Side-chain replacements in a minibinder against a Brachyspira protein

The target is the small subunit of the glycerol dehydratase reactivation factor from Brachyspira.

Target sequence: MDIPSIIIYDLGNTDSKLMDQVLYGIEEEGIPYIFEKKEIGEYRDVKEASYKAAVASQLSVGVAADNEYIAVHYANLDENTPLFFYPVKSMNIQNMRSVGANSARLVKGIYFILND

Starting minibinder sequence: RLPGETPEEAARANYIIIKAIARRLYGTEKLTSEQFQVVYRKARRFRLVYAASDLPFEEALDRFLA

The two are predicted to dock like this:
Amino acid sequence: MDIPSIIIYDLGNTDSKLMDQVLYGIEEEGIPYIFEKKEIGEYRDVKEASYKAAVASQLSVGVAADNEYIAVHYANLDENTPLFFYPVKSMNIQNMRSVGANSARLVKGIYFILND
Amino acid sequence: RLPGETPEEAARANYIIIKAIARRLYGTEKLTSEQFQVVYRKARRFRLVYAASDLPFEEALDRFLA
Repeated sequence: MDIPSIIIYDLGNTDSKLMDQVLYGIEEEGIPYIFEKKEIGEYRDVKEASYKAAVASQLSVGVAADNEYIAVHYANLDENTPLFFYPVKSMNIQNMRSVGANSARLVKGIYFILND
Repeated sequence: RLPGETPEEAARANYIIIKAIARRLYGTEKLTSEQFQVVYRKARRFRLVYAASDLPFEEALDRFLA
């Protein structure tokens, strides 16, 4: 049993520079994470993947991204309604970092960064 | 999150409080994103109130939501 962590699933064909920003945002907030690359087709979409990551996470927070979308999920949400759900093409360095930070803030139970 | 609280402790407390508020406000523990935002704000405030309270959890929560 490792340190309780946010779980992040990379579903393939993602921009590694943008994904790094998610991880940096979580690190800046001081919450442990586990990053896993998943097989192409293992999940139907980021909504399913992020939900299952949230359920698997001992911190109840999951993140998933593919080439089209990024989602942040919480174990108390319905699978099809992630807390945050964004087209990747609308994202930049700063707001991808904010996605990471907000995942960690969800763990802490504090306010979210709203400048995105 | 309270002073000295680990991430795991915060996550468990938040999850318990979120579920309890969700049941009281919406009759369910599975929320839409919009319902979650309402519950999340109340949970944040309740954590602070309950930390200073001598009441049992359920009574403190019921008074907080009244």

All structures and binding outcomes here are computed predictions, not laboratory measurements.

Step 1. When Gln37Lys is introduced into the binder, the predicted complex is tighter. Gln37, in helix 2, only grazes target Leu83 and Phe112, whereas lysine rests against Leu83. Lysine carries its charge at the end of a long hydrocarbon stem, which probably suits this nonpolar surface better than the shorter glutamine does. The variant becomes the current lead.

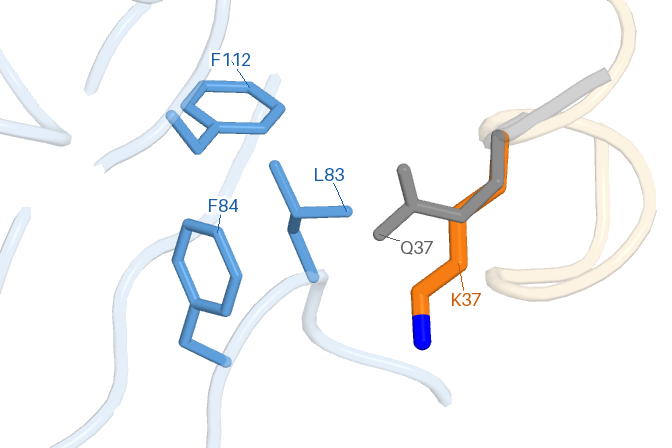
Gln37Lys beside target Leu83, Phe84 and Phe112, with the old side chain gray, the new one orange and target residues blue. The close-ups each come from a single predicted structure, whose polar contacts are dashed; the discussion ignores those that don't recur across predictions.

Step 2. Once Pro7Asp and Phe36Arg are in place, the binder is predicted to hold the target far more loosely. Pro7, in helix 1, lies against target Ile31, Pro32 and Leu59, while Phe36, in helix 2, nestles among target Tyr74, Leu77, Leu83 and Leu106. The variant cannot be placed reliably, so its contacts are unknown. Both replacements put a charge at a hydrophobic patch, where shedding water is probably costly. Neither is kept.

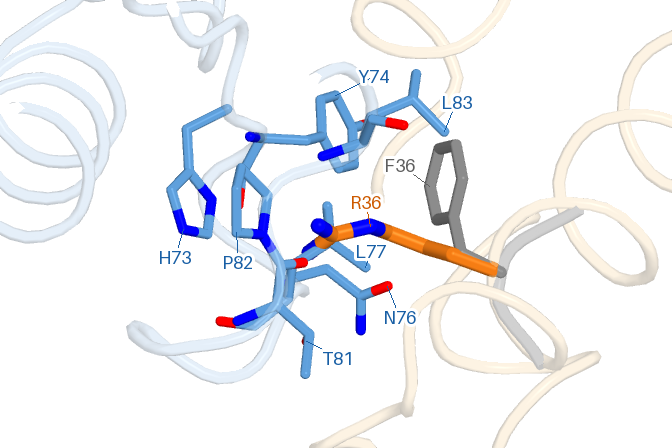
Phe36Arg, laid onto the earlier design's pose, with target Tyr74, Leu77, Leu83 and their neighbors.

Step 3. Against the current lead, Pro7Tyr with Glu29Arg likely wins on predicted binding. Tyr7 keeps the proline's partners and also reaches target Pro4, touching it and hydrogen bonding to its backbone. In the binder's loop, Arg29 gives up the backbone hydrogen bond that Glu29 makes to target Asn76, and binder Tyr15 loses touch with target Ala75 and Asn76. The reach of Tyr7 may outweigh these losses, although its effect is not isolated. Both replacements carry forward.

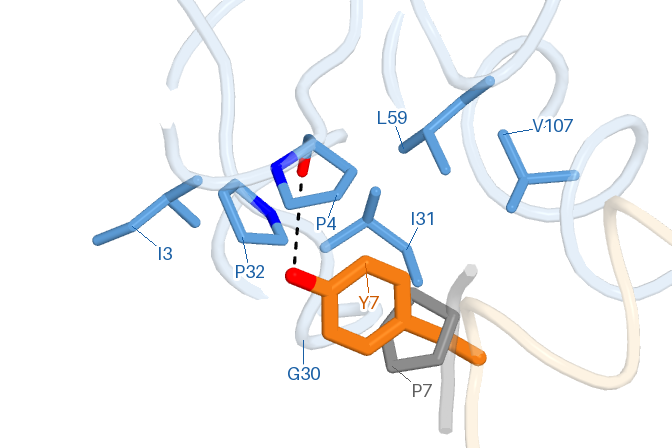
Pro7Tyr among target residues including Pro4, Ile31, Pro32 and Leu59.

Step 4. In the model, the combination of Tyr7Pro, Lys30Asp and Tyr40Ala appears to compromise binding severely. No dependable bound arrangement emerges. In the current lead, loop residue Lys30 hydrogen bonds to target Tyr51 and the Ala75 backbone. Tyr40, in helix 2, bonds to the backbone of target Arg105 and Ile110 and lies against Leu106, Gly109, Ile110 and Phe112. Aspartate and alanine are unlikely to reproduce these interactions, and proline lacks the hydroxyl of Tyr7. All three are discarded.

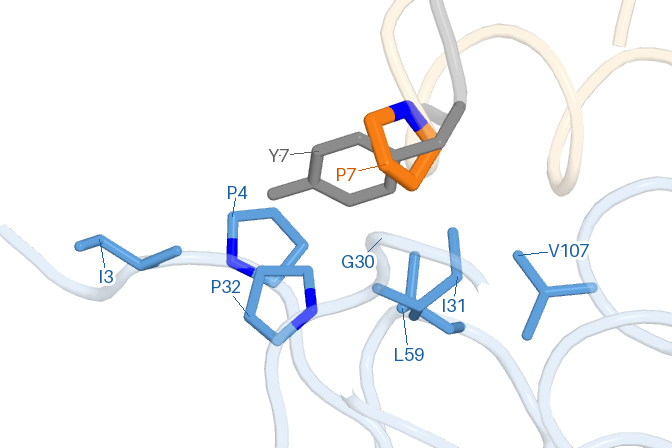
Tyr7Pro, superimposed on the earlier design's pose, near target Pro4, Ile31, Pro32 and Leu59.

Step 5. When Asn14Val and Lys30Val are introduced, the modelled complex is much weaker. Asn14, in helix 1, hydrogen bonds to the backbone of target Val107 and Lys108, which valine merely brushes. Val30 touches only target Asp78, losing the bonds to Tyr51 and Ala75. A valine side chain cannot form hydrogen bonds, a plausible cause at either site, and new contacts from binder Arg1, Arg29 and Arg47 do not compensate. The current lead stands.

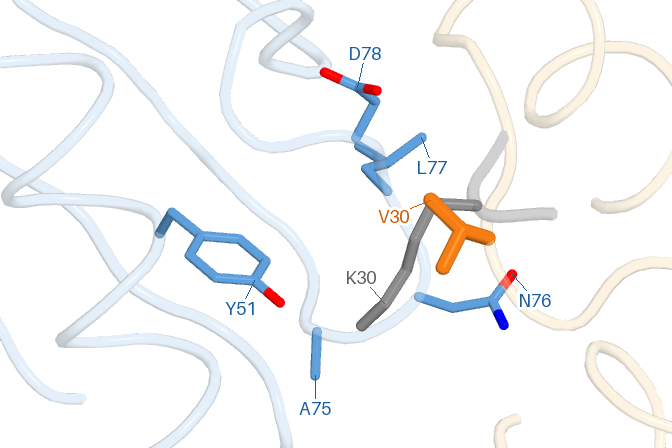
Lys30Val with target Tyr51 and Ala75 through Asp78.

Step 6. Once Glu8Lys, Tyr15Arg and Arg47Lys are in place, the binder is expected to grip the target more tightly. In helix 1, Lys8 touches target Pro4 as glutamate does, while Arg15 trades the tyrosine's contact with target Tyr74 for a hydrogen bond to Ser60. Position 47, in helix 2, loses a faint contact with target Lys108, and binder Lys30 leaves target Asp78. The new bond or the added positive charge may be responsible. All three join the current lead.

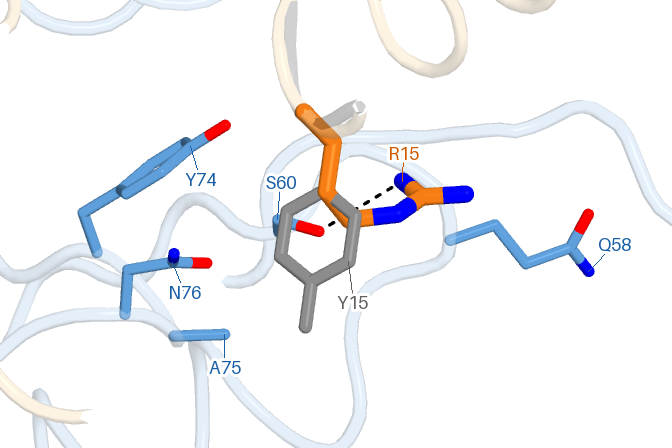
Tyr15Arg near target Gln58, Ser60 and Tyr74 through Asn76.

Step 7. Against the current lead, the set Tyr7Phe, Leu31Tyr and Ser33Asp likely loses heavily on predicted binding. Phe7 still covers target Ile31 and Pro32, and Asp33, in helix 2, still meets target Thr81. The backbone of loop residue Leu31 hydrogen bonds to target Asn76, Asp78 and Thr81, but Tyr31 retains only the Asp78 bond, suggesting that the bulky ring disturbs the pairing. Binder Asn14 also loses its bond to target Lys108, though Lys8 gains one to target Gln58. None of the replacements is kept.

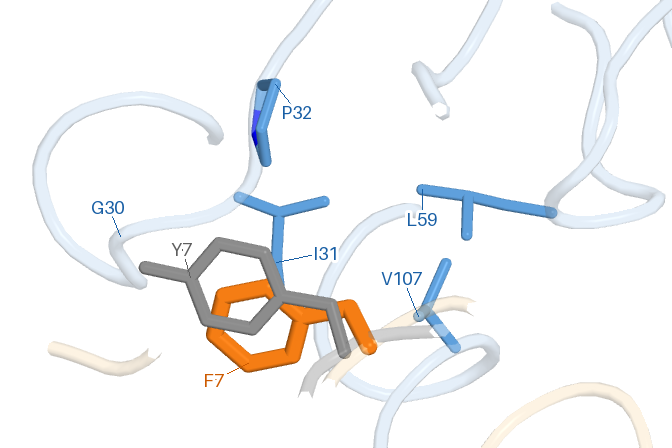
Tyr7Phe beside target Gly30, Ile31, Pro32, Leu59 and Val107.

Step 8. As computed, Asn14Gly with Leu31Lys appears to compromise binding. Lys31 preserves the backbone pairing with target Asn76 and Asp78, though not the bond to Thr81. Gly14 has no side chain to bond to target Val107 and Lys108. Nearby, binder Ala11 and Arg15 lose target Leu59 and Ser60, respectively, so the flexible glycine may unsettle helix 1. The current lead is unchanged.

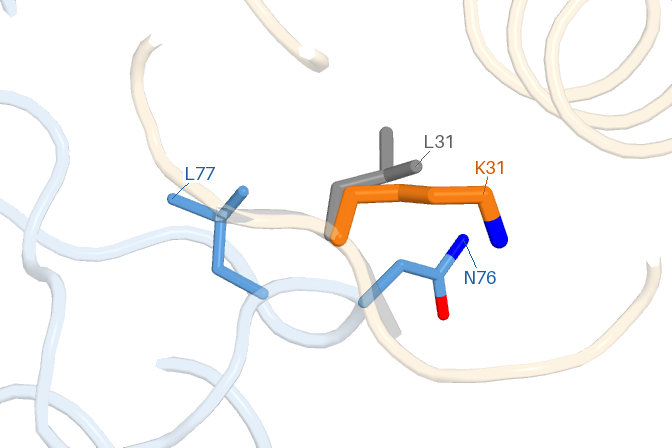
Leu31Lys beside target Asn76 and Leu77.

Step 9. When Ala11Trp and Ile18Phe are introduced into helix 1, the predicted complex is far weaker. Ala11 touches only target Leu59, whereas tryptophan adds Gln58, Val107 and a hydrogen bond to the Leu59 backbone. Ile18 rests on target Tyr74, but phenylalanine only skims Asn76. The extra contacts at position 11 do not explain a loss; perhaps the Tyr74 contact matters more, or the large rings keep the helix from seating well. Both are dropped.

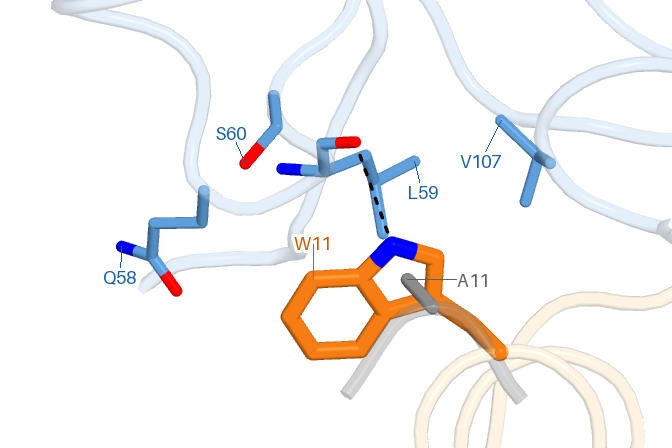
Ala11Trp with target Gln58, Leu59, Ser60 and Val107.

Step 10. Once Lys30Arg and Arg44Asn are in place, the modelled binder holds the target more loosely. Arg30 keeps the bond to target Tyr51 and the contact with Leu77 but misses the Ala75 backbone. Arg44, in helix 2, lies along target Gly109, Ile110 and Tyr111, which the shorter asparagine scarcely reaches. Either loss could account for the result, despite a new bond from binder Lys47 to the backbone of target Gly109. Neither replacement carries forward.

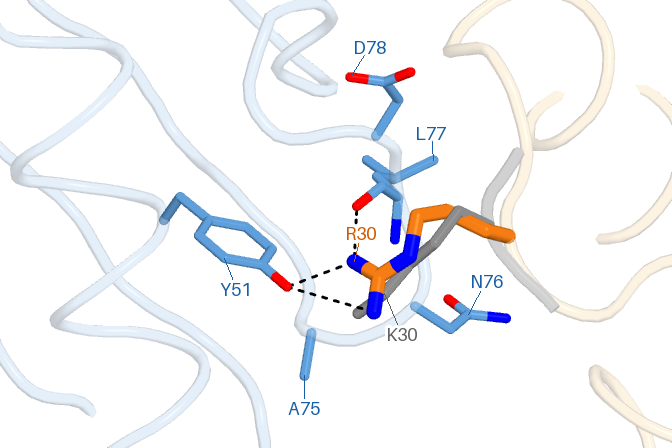
Lys30Arg near target Tyr51 and Ala75 through Asp78.

Step 11. Against the current lead, the set Tyr7Glu, Lys8Glu and Lys30Asp likely loses by a wide margin on computed binding. The variant's position is too uncertain to assign contacts. It removes a ring from target Ile31 and Pro32, reverses the charge beside Pro4, and takes a hydrogen bond donor from Tyr51 and Ala75. Carboxylates are probably poor partners for nonpolar surfaces and backbone carbonyls. The current lead stays.

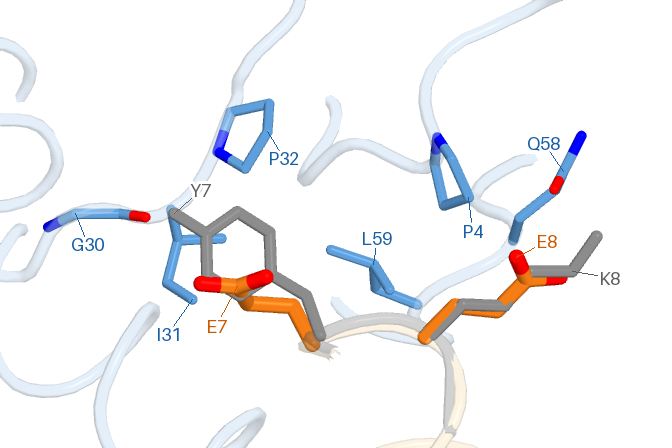
Tyr7Glu and Lys8Glu with target residues including Pro4, Ile31, Pro32 and Leu59.

Step 12. In the model, Arg1Pro with Ile16Arg appears to boost binding. In the binder's opening loop, Arg1 has no lasting contact, whereas Pro1 settles against target Lys108. Removing a positive side chain near that lysine may ease the approach. Position 16, in helix 1, makes no steady contact with either side chain, so any contribution is presumably indirect. Both enter the current lead.

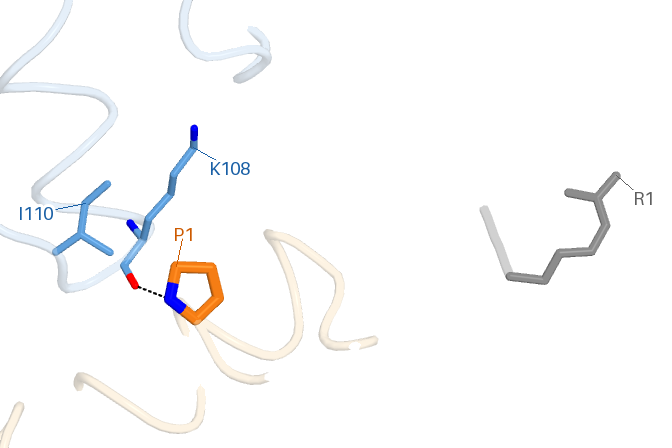
Arg1Pro near target Lys108 and Ile110, with the old binder laid onto the new pose.

Step 13. When Pro1Arg and Arg63Glu are introduced, the computed complex is weaker. Position 1 loses target Lys108, while position 63, in helix 3, has no stable partner before or after. Binder Ala11 leaves target Leu59, and Arg15 switches from target Ser60 to the Gln58 backbone. New bonds from binder Ser33 and Lys47 do not rescue the variant. The result fits a preference for proline, though the charge reversal at 63 may contribute. Neither is retained.

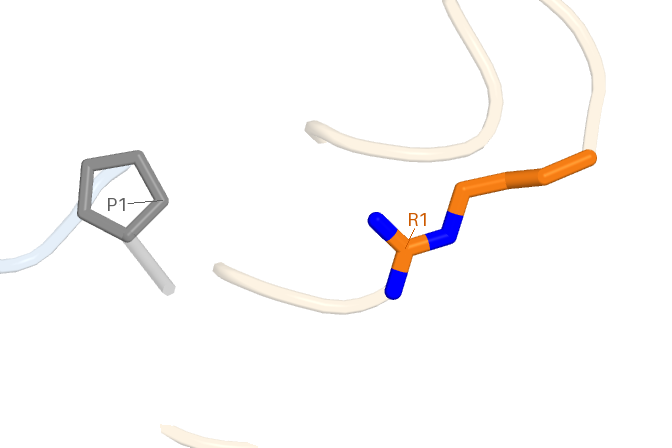
Pro1Arg, with the old binder laid onto the new pose and no target residue close enough to draw.

Step 14. Once Pro1Trp and Tyr40Ile are in place, the binder is predicted to bind much more loosely. Trp1 keeps target Lys108 and adds Ile31. Ile40 loses both of the tyrosine's hydrogen bonds and touches only target Phe112. The missing ring and hydroxyl seem the likelier cause, even though binder Arg44 picks up a bond to the backbone of target Ile110. The current lead is kept.

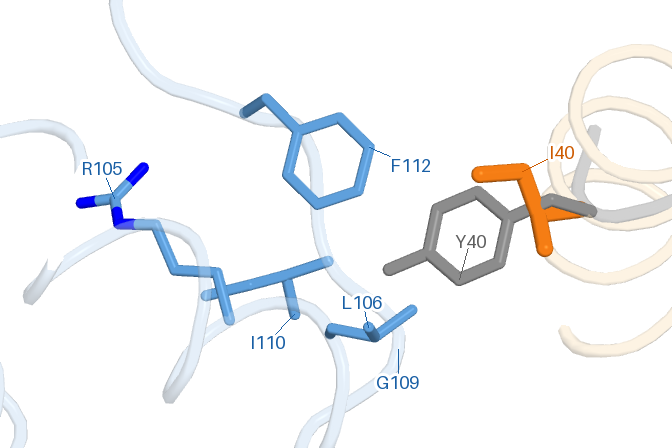
Tyr40Ile among target Arg105, Leu106, Gly109, Ile110 and Phe112.

Step 15. Against the current lead, Pro1Arg with Ser33Pro likely loses badly on predicted binding. Arg1 here pairs backbones with target Lys108 but brings two positive charges together. Pro33 touches target Thr81 as serine does, and binder Ala11 loses target Leu59. Since Pro1Arg accompanies a smaller loss in step 13, proline may add a penalty at 33 by constraining the backbone of helix 2. Both are set aside.

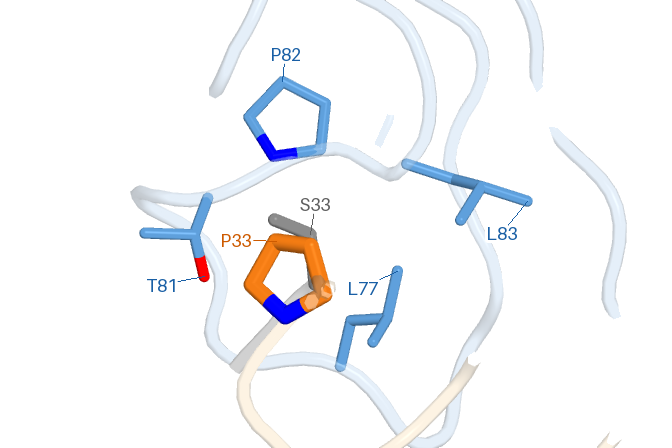
Ser33Pro beside target Leu77, Thr81, Pro82 and Leu83.

Step 16. As modelled, Lys30Ser with Thr32Asn appears to compromise binding. Ser30 hydrogen bonds to target Asp78 but gives up Tyr51, Ala75 and Leu77. In the same binder loop, Asn32 meets target Thr81 more fully than threonine does. Serine is probably too short to stand in for lysine, and neither replacement is kept.

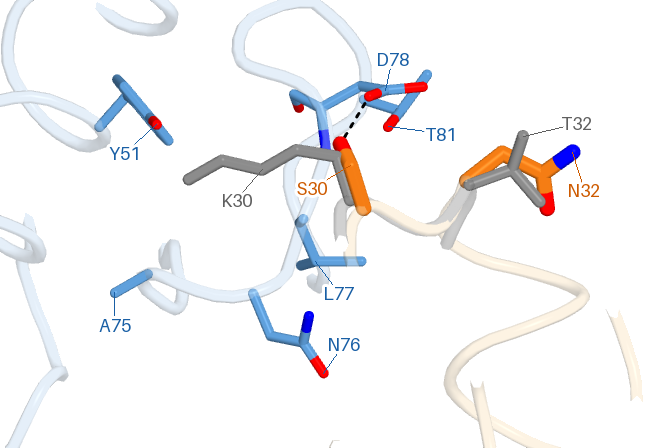
Lys30Ser and Thr32Asn with target Tyr51, Ala75 through Asp78, and Thr81.

The best design is the lead from step 12, carrying Arg1Pro, Pro7Tyr, Glu8Lys, Tyr15Arg, Ile16Arg, Glu29Arg, Gln37Lys and Arg47Lys. It is predicted to bind far better than the starting design, and its interface is modelled with confidence.

Final sequence: PLPGETYKEAARANRRIIKAIARRLYGTRKLTSEQFKVVYRKARRFKLVYAASDLPFEEALDRFLA

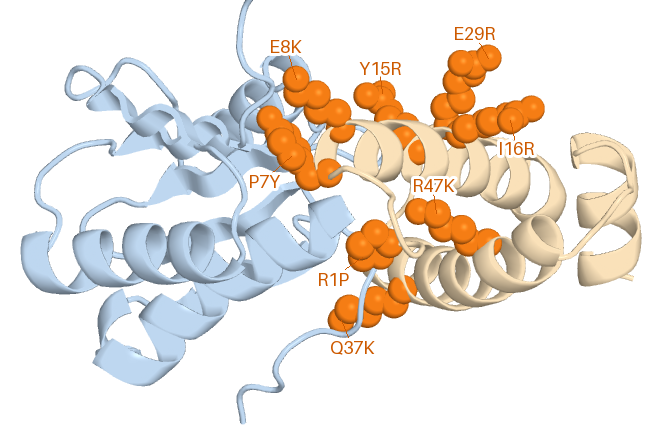
The final complex, with the target pale blue, the binder pale orange and side chains that differ from the start as orange spheres.

For this target, the predictions favor hydrophobic contact combined with hydrogen bonds to its backbone. In binder helix 1, they favor Tyr7 on the target patch around Ile31, a small Ala11, a hydrogen bonding Asn14, a long polar Arg15 near target Ser60, and aliphatic Ile18 against target Tyr74. In the loops, they favor uncharged Pro1 beside target Lys108, Lys30 reaching target Tyr51 and Ala75, and Leu31 pairing backbones with target Asn76 and Asp78. In helix 2, they favor aromatic Phe36 and Tyr40, supported by the long side chains of Lys37 and Arg44.

Only Gln37Lys is tested alone, so the other preferences are inferred from combinations. With that caution, the predictions disfavor charge at binder positions 7 and 36, large rings at 11, 18 and 31, proline at 33, smaller side chains at 14, 40 and 44, and exchanging Lys30, even for arginine.